User: What is the target, and where does the binder sit on it?

Advisor: It is a CENP-V/GFA domain-containing protein from Pseudomonadota. The site consists mostly of strands and loops. Structures here are computed, and every effect on binding is a judgment from a predicted interface, with nothing measured.

User: The target sequence is MPAPLSGSCLCGAIRYTIGAPVTELRACHCKHCQKSSGAGGSVNAMMPSSAFTITQGTPKRFDVKADSGRSLCRYFCVDCGSPIYSHRATTPETVSVRIGTVDNAGDMKITGNIWTRSARPWATIGPETKQFPGQPDAPPAR

The starting binder, a nanobody, is QVQLVETGGGLVQPGGSLRLSCTASGFDFSDFFMTWYRQAPGKQRELVAVIDGYDGYTNYTDSVRGRFTISRDNTKNMVYLQMNSLKPEDTAVYYCNVLLHRSWGQGTQVTVSS

Predicted complex (target, then binder):
């Protein structure tokens, strides 16, 4: 999907733009993503923080601690609950956008599935996608 | 609504120091990573430094690492940039911001020349 893209939470209090093309999405099936979405996992677009801009509102932060003591910083709309984005506390220059909040998905598709070992019985995982039982080796970077 | 006011810029000789300040309002300050950006004439705005509001974790672009120090005071909603060993290539308008937000203040001019 060509840039620029826009998105929002359910109630419209939080709005954003994406200044880079998005076509490839990653589904995460880990237990944290199951609980944070309520939908068996999350679908995310990874991008440099320079490509993602909050244009309206200020989301609320909730951290999920890793065993190492540094956290995944998750941001959501306090008014309607929509998750918007997250980033690792140690790599704020890369953001994971909850792409289900985007206004127009166009030709976006899931190309990778991570944490498949904890996928719910109802999960649909395309056989053509890259599949990882846990976390992939290299972090996304642009 | 996010509001940001930068101060502390000025004219300084190479090798000198300046301390920039940023007053932030209109959001839950401690929840957010705060940033300093700079924009030299004819160049794109570039990230200089970032600081976490929860534990003070910091990171810097390579060209300023070891010379610049970002800090914050959550009780005053203030962000600082201590700039040491200034070079002519540090000449720019400096902006503070909330990570991932587009609300820019007026910035503060830093000029390093002999």
């Amino acid at each position: 999907m060509p840039a620029p893209l826009s998105g929002s939470c359910l109630c419209g209090a939080i709005r954003y733009t994406i200044g880079a093309p998005v076509t490839e999405l990653r589904a995460c099936h880990c237990k944290h993503c199951q609980k944070s979405s309520g939908a068996g996992g999350s679908v995310n677009a990874m991008m440099p923080s320079s490509a993602f801009t909050i244009t309206q509102g200020t989301p609320k932060r909730f951290d999920v601690k890793a065993d190492s003591g540094r956290s995944l910083c998750r941001y959501f709309c306090v008014d309607c609950g929509s998750p918007i984005y997250s980033h690792r506390a140690t790599t704020p220059e890369t953001v994971s956008v909850r792409i289900g909040t985007v206004d127009n998905a166009g030709d976006m598709k899931i190309t990778g599935n991570i944490w498949t070992r904890s996928a719910r019985p109802w999960a649909t995982i395309g056989p053509e996608t890259k599949q990882f039982p846990g976390q992939p080796d290299a972090p996304p970077a642009r | 609504q996010v509001q940001l006011v930068e101060t502390g810029g000025g004219l300084v000789q190479p090798g000198g120091s300046l301390r920039l300040s940023c007053t932030a309002s209109g959001f839950d300050f401690s929840d957010f990573f705060m940033t300093w950006y700079r924009q030299a004439p004819g160049k794109q705005r570039e990230l200089v430094a970032v600081i976490d509001g929860y534990d003070g974790y910091t990171n810097y672009t390579d060209s300023v690492r070891g010379r610049f120090t970002i800090s914050r005071d959550n009780t005053k909603n203030m962000v600082y940039l201590q700039m040491n060993s200034l070079k002519p290539e540090d000449t720019a308008v400096y902006y503070c911001n909330v990570l991932l937000h587009r609300s820019w203040g007026q910035g503060t001019q830093v000029t390093v020349s002999s």

Numbering runs sequentially along each chain, with no antibody scheme. In the first round, the binder's D31 in CDR1 salt-bridges target K60 and makes backbone hydrogen bonds to R61 and Y75. True or false: D31S changes binding very little.

Advisor: False; predicted binding deteriorates, so D31 stays. Serine keeps only the backbone bond to target R61, and the binder's D28 also loses its bridge to K60. The negative charge probably helps anchor this loop.

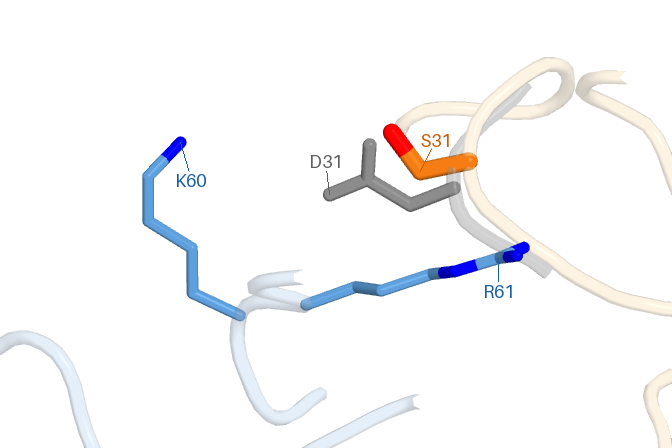
D31S beside target K60 and R61, with the old side chain gray, the new one orange and target residues blue. These views use one predicted model apiece and draw its polar contacts as dashes; a bond that most other predictions lack is treated as absent in the text.

User: R102 in CDR3 rests against target T53. Evaluate R102N.

Advisor: It probably outperforms the starting nanobody and becomes the best design so far. Asparagine touches the same threonine, so the contacts don't explain the gain.

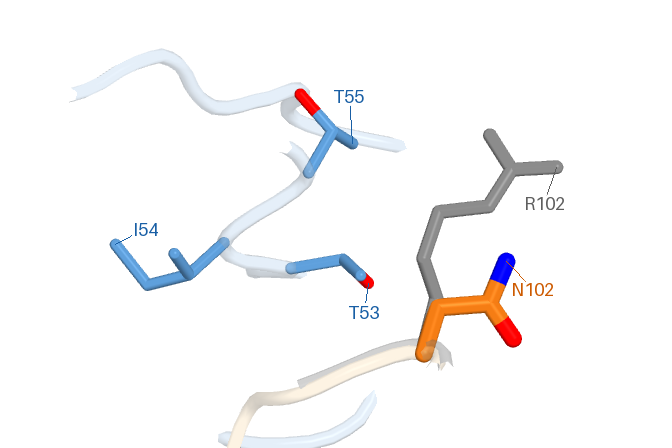
R102N with target T53, I54 and T55.

User: Rate D31M+F32N+L100I. Besides D31's links, this involves F32, which lies against target T58, P59 and Y75, and L100 in CDR3, which contacts target S49, F52 and Y85 and pairs backbones with I54.

Advisor: Very harmful, most likely, and it is dropped. No reliable complex is predicted. Charge, an aromatic ring and side-chain shape change together, so no single mutation can be blamed.

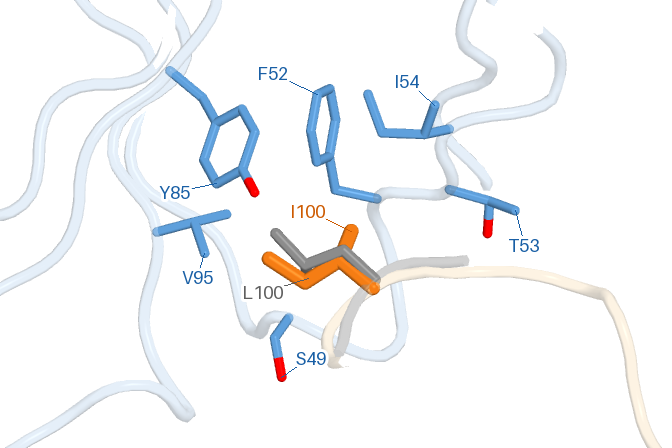
L100I with target S49, F52, I54 and Y85.

User: True or false: L100Q, at that same leucine, changes binding very little.

Advisor: True, by prediction, and leucine stays. Glutamine keeps the backbone pairing, hydrogen-bonds to target S49 and packs against F52, I54, Y85 and V95. Its flexible chain seems to fill the space adequately.

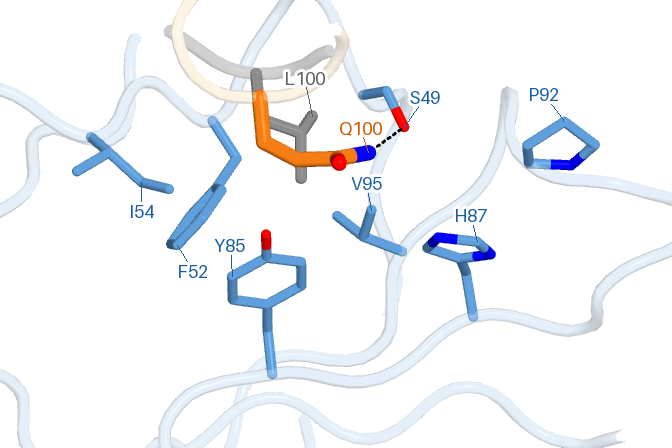
L100Q with target S49, F52, Y85 and V95.

User: Evaluate D31S+Y54Q+N102I. D31 bridges to target K60, Y54 in CDR2 leans on R61, and N102 touches T53.

Advisor: It probably falls far below the best design so far and is discarded. The nanobody finds no convincing placement. D31S was unfavorable alone, but the other mutations' shares are unknown.

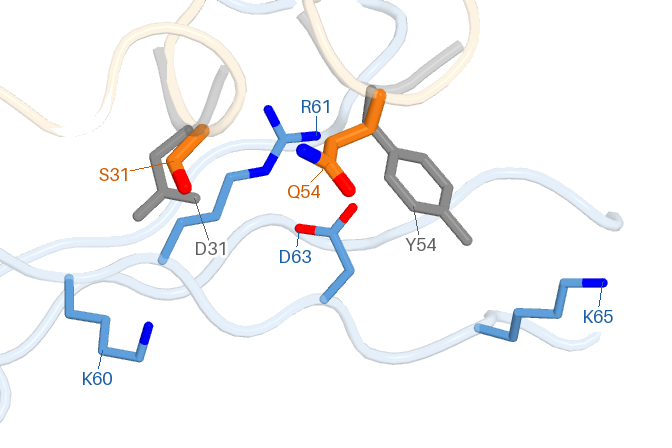
D31S and Y54Q with target K60, R61 and D63.

User: L99 in CDR3 only grazes target H87 and P92. Rate L99F.

Advisor: Beneficial, most likely, and it is carried forward. Phenylalanine packs against target S49 and P92, while the neighboring L100 now reaches V95. The larger ring plausibly fills room that leucine left empty.

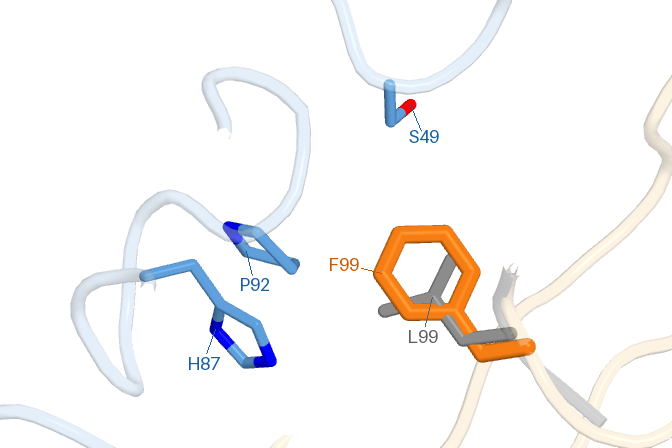
L99F with target S49, H87 and P92.

User: The binder's H101 contacts target I54 and T58. True or false: H101G changes binding very little.

Advisor: False; predicted binding deteriorates sharply, so histidine remains. No dependable pose emerges. Glycine removes the side chain and may loosen the backbone beside L100's pairing with the target.

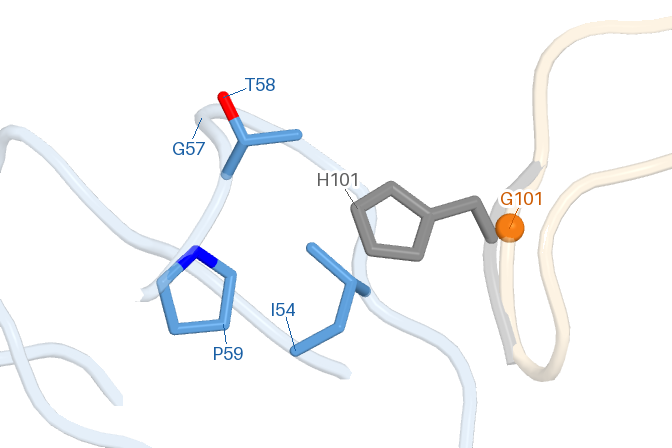
H101G with target I54, T58 and P59.

User: Evaluate F32A, which replaces the ring lying against target T58, P59 and Y75.

Advisor: It probably underperforms the best design so far by a wide margin and is rejected. The modelled placement becomes uncertain, perhaps because a methyl group cannot cover this patch.

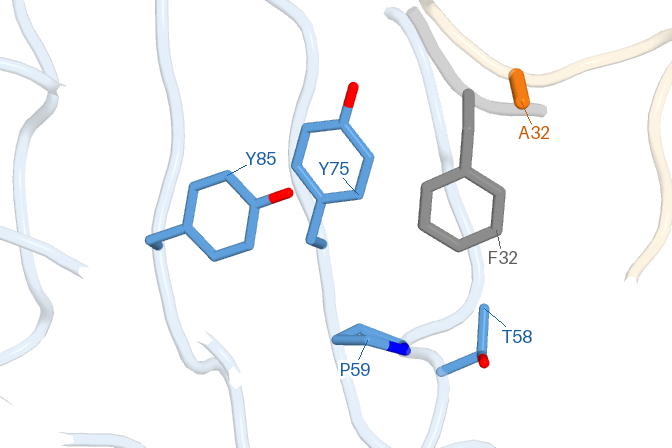
F32A with target T58, P59 and Y75.

User: F27 in CDR1 touches only target T58. Rate F27N.

Advisor: Very harmful, most likely, so F27 stays. The prediction yields no trustworthy complex. One small contact hardly explains that; the ring may also support CDR1's shape.

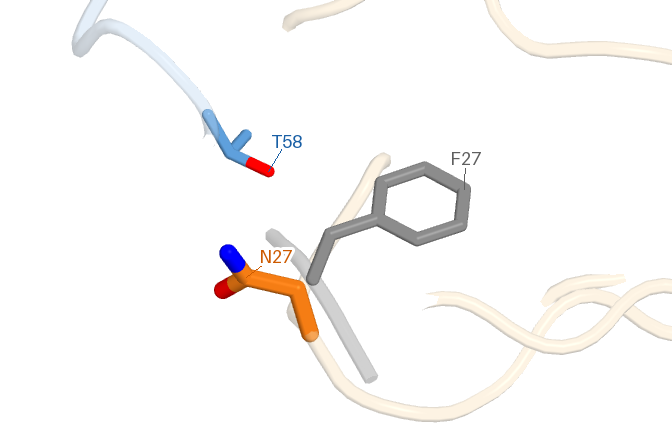
F27N with target T58.

User: Back to F32, against target T58, P59 and Y75. True or false: F32H changes binding very little.

Advisor: False; predicted binding improves, making this the best design so far. Histidine still packs on target Y75 and adds a hydrogen bond to the backbone of P59. Given alanine's result, the site seems to favor a flat ring, especially one that can donate a hydrogen bond.

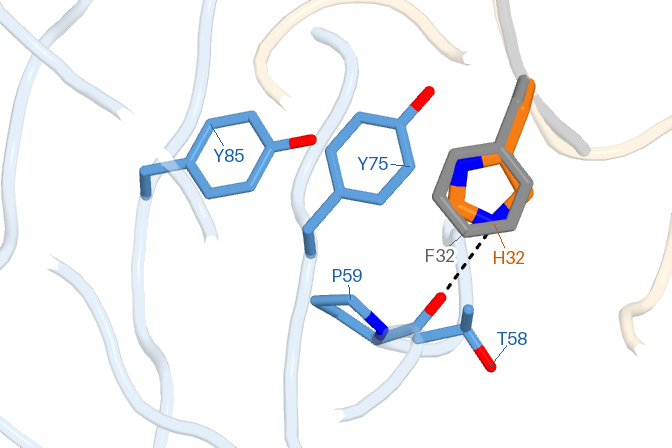
F32H with target T58, P59 and Y75.

User: Evaluate D28T+Y54L+D55S. D28 salt-bridges target K60, Y54 contacts R61 and D63, and D55 in CDR2 has no steady partner.

Advisor: It probably outperforms the best design so far, and all three mutations are kept. T28 has no lasting contact, L54 rests on target R61 and S55 brushes A89. The binder's Y57 also loses its hydrogen bond to the backbone of target T90. These contacts don't account for the gain, and no mutation can take individual credit, but D28's bridge appears dispensable in this combination.

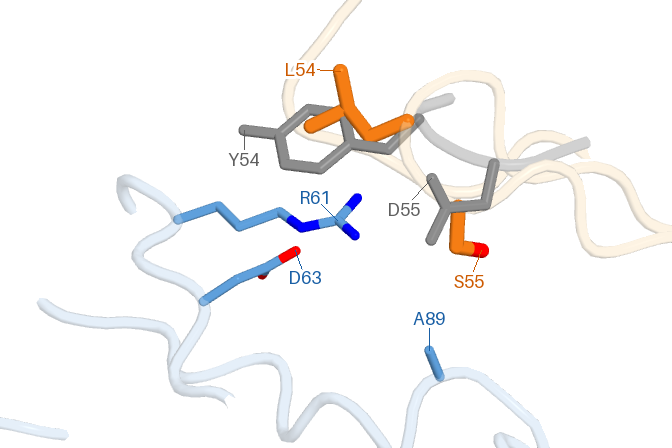
Y54L and D55S with target R61, D63 and A89.

User: L100 now sits among target S49, F52, Y85 and V95. Rate L100H.

Advisor: Harmful, most likely, and leucine is retained. Histidine keeps those contacts and the backbone pairing, and even adds hydrogen bonds to target S49 and Y85. Since glutamine was tolerated, the trouble may be the rigid ring more than polarity.

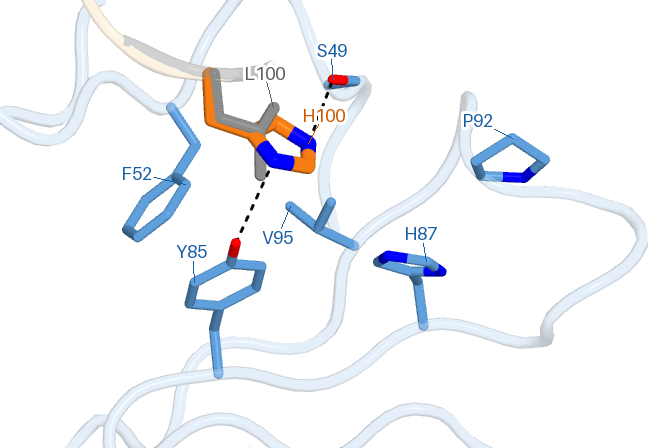
L100H with target S49, F52, Y85 and V95.

User: D52 in CDR2 salt-bridges target R61. True or false: D52E changes binding very little.

Advisor: False; predicted binding deteriorates greatly, so D52 stays. The bridge survives, and the binder's Y57 regains its bond to target T90, so the contacts offer no explanation. The extra methylene may strain the local geometry.

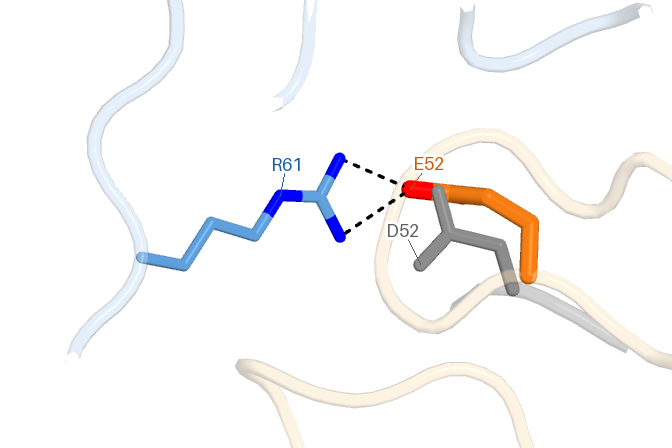
D52E with target R61.

User: Evaluate L100S, again at the leucine among target S49, F52, Y85 and V95.

Advisor: It probably underperforms the best design so far and is set aside. Only the backbone pairing with target I54 remains at this position, and the binder's D31 loses its bond to target Y75. Serine seems too short to fill the pocket.

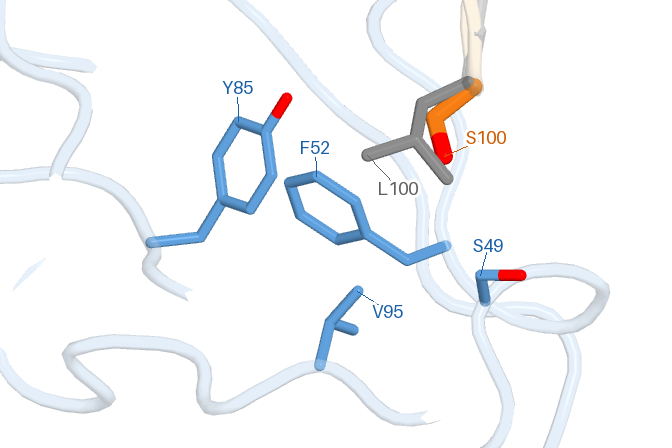
L100S with target S49, F52, Y85 and V95.

User: The binder's L54 leans on target R61. Rate L54I.

Advisor: Neutral, most likely, so leucine stays. Isoleucine makes the same contact, suggesting that branching matters little here.

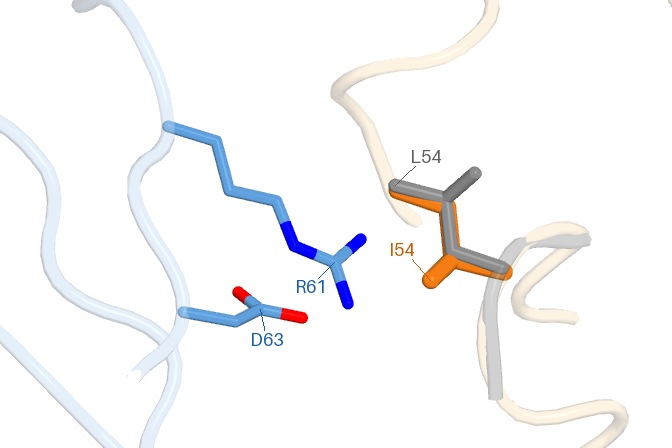
L54I with target R61 and D63.

User: H32 bonds to target P59 and touches Y75, L100 occupies the pocket by target F52, and H101 touches target I54. True or false: H32V+L100Y+H101L changes binding very little.

Advisor: False; predicted binding deteriorates severely, and none is kept. No credible pose is found. Losing the ring at 32 or crowding the pocket at 100 could contribute, but the effects cannot be separated.

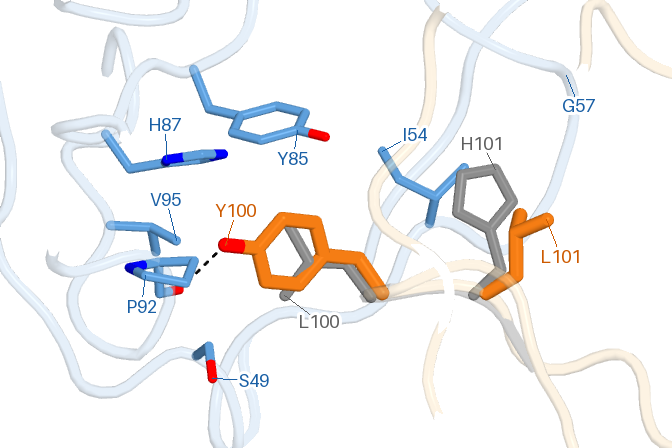
L100Y and H101L with target S49, I54, Y85 and V95.

User: Y57 in CDR2 lies against target T90 and P92. Evaluate Y57F.

Advisor: It probably matches the best design so far, which keeps its tyrosine. Phenylalanine preserves both contacts, so the hydroxyl appears to add little.

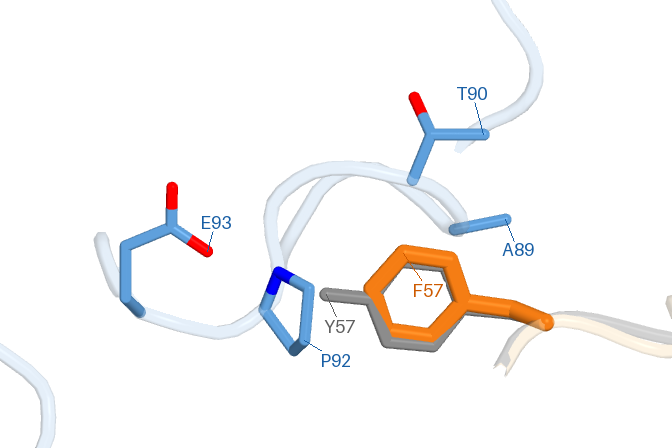
Y57F with target T90 and P92.

User: F33 in CDR1 spans target C73, H87, A89 and P92. Rate F33L.

Advisor: Neutral, most likely, and it is not adopted. Leucine retains only target P92, and the binder's L100 loses touch with V95. The contacts alone don't explain why this costs so little.

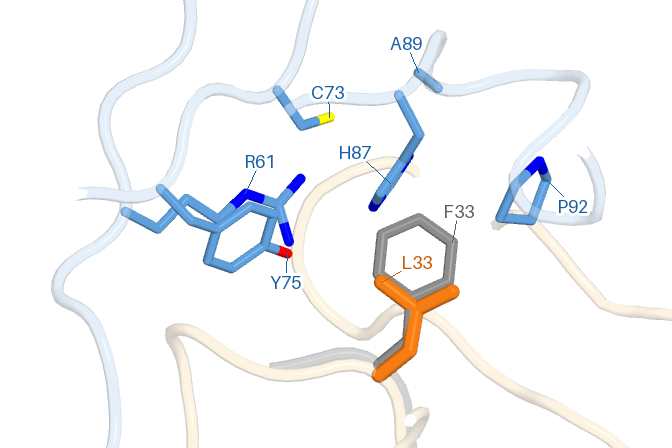
F33L with target C73, H87, A89 and P92.

User: Which design comes out best?

Advisor: The one carrying D28T+F32H+Y54L+D55S+L99F+R102N. It is predicted to bind far better than the starting nanobody, with a confidently modelled interface.

Its sequence is QVQLVETGGGLVQPGGSLRLSCTASGFTFSDHFMTWYRQAPGKQRELVAVIDGLSGYTNYTDSVRGRFTISRDNTKNMVYLQMNSLKPEDTAVYYCNVFLHNSWGQGTQVTVSS

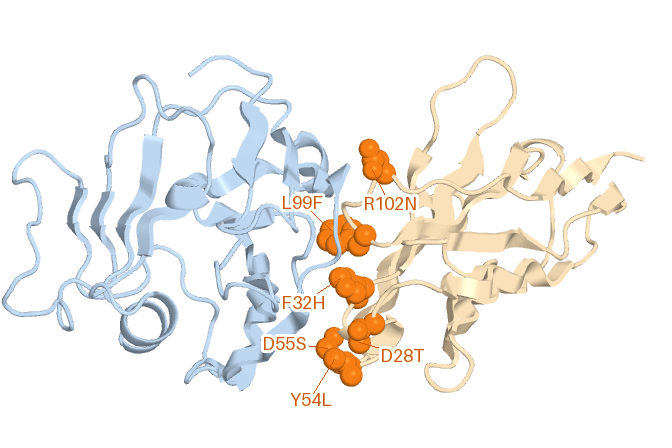
The final complex, with the target pale blue, the binder pale orange and side chains that differ from the start as orange spheres.

User: What does this target want from a binder?

Advisor: The predictions favor aspartates at binder positions 31 and 52, facing target K60 and R61. In CDR1 they favor phenylalanine at 27 and a ring at 32, preferably histidine bonding to the backbone of target P59. In CDR3 they favor phenylalanine at 99, histidine over glycine at 101 and asparagine over arginine at 102. Position 100 pairs backbones with target I54 and suits a medium-sized, flexible side chain, leucine or glutamine.

Binder positions 33, 54 and 57 tolerate the hydrophobic replacements tried. The predictions argue against stripping the rings from 27, 32 or 101, replacing D31 with serine, lengthening D52, or putting serine or histidine at 100. They also suggest that extra hydrogen bonds help only when the side chain fits.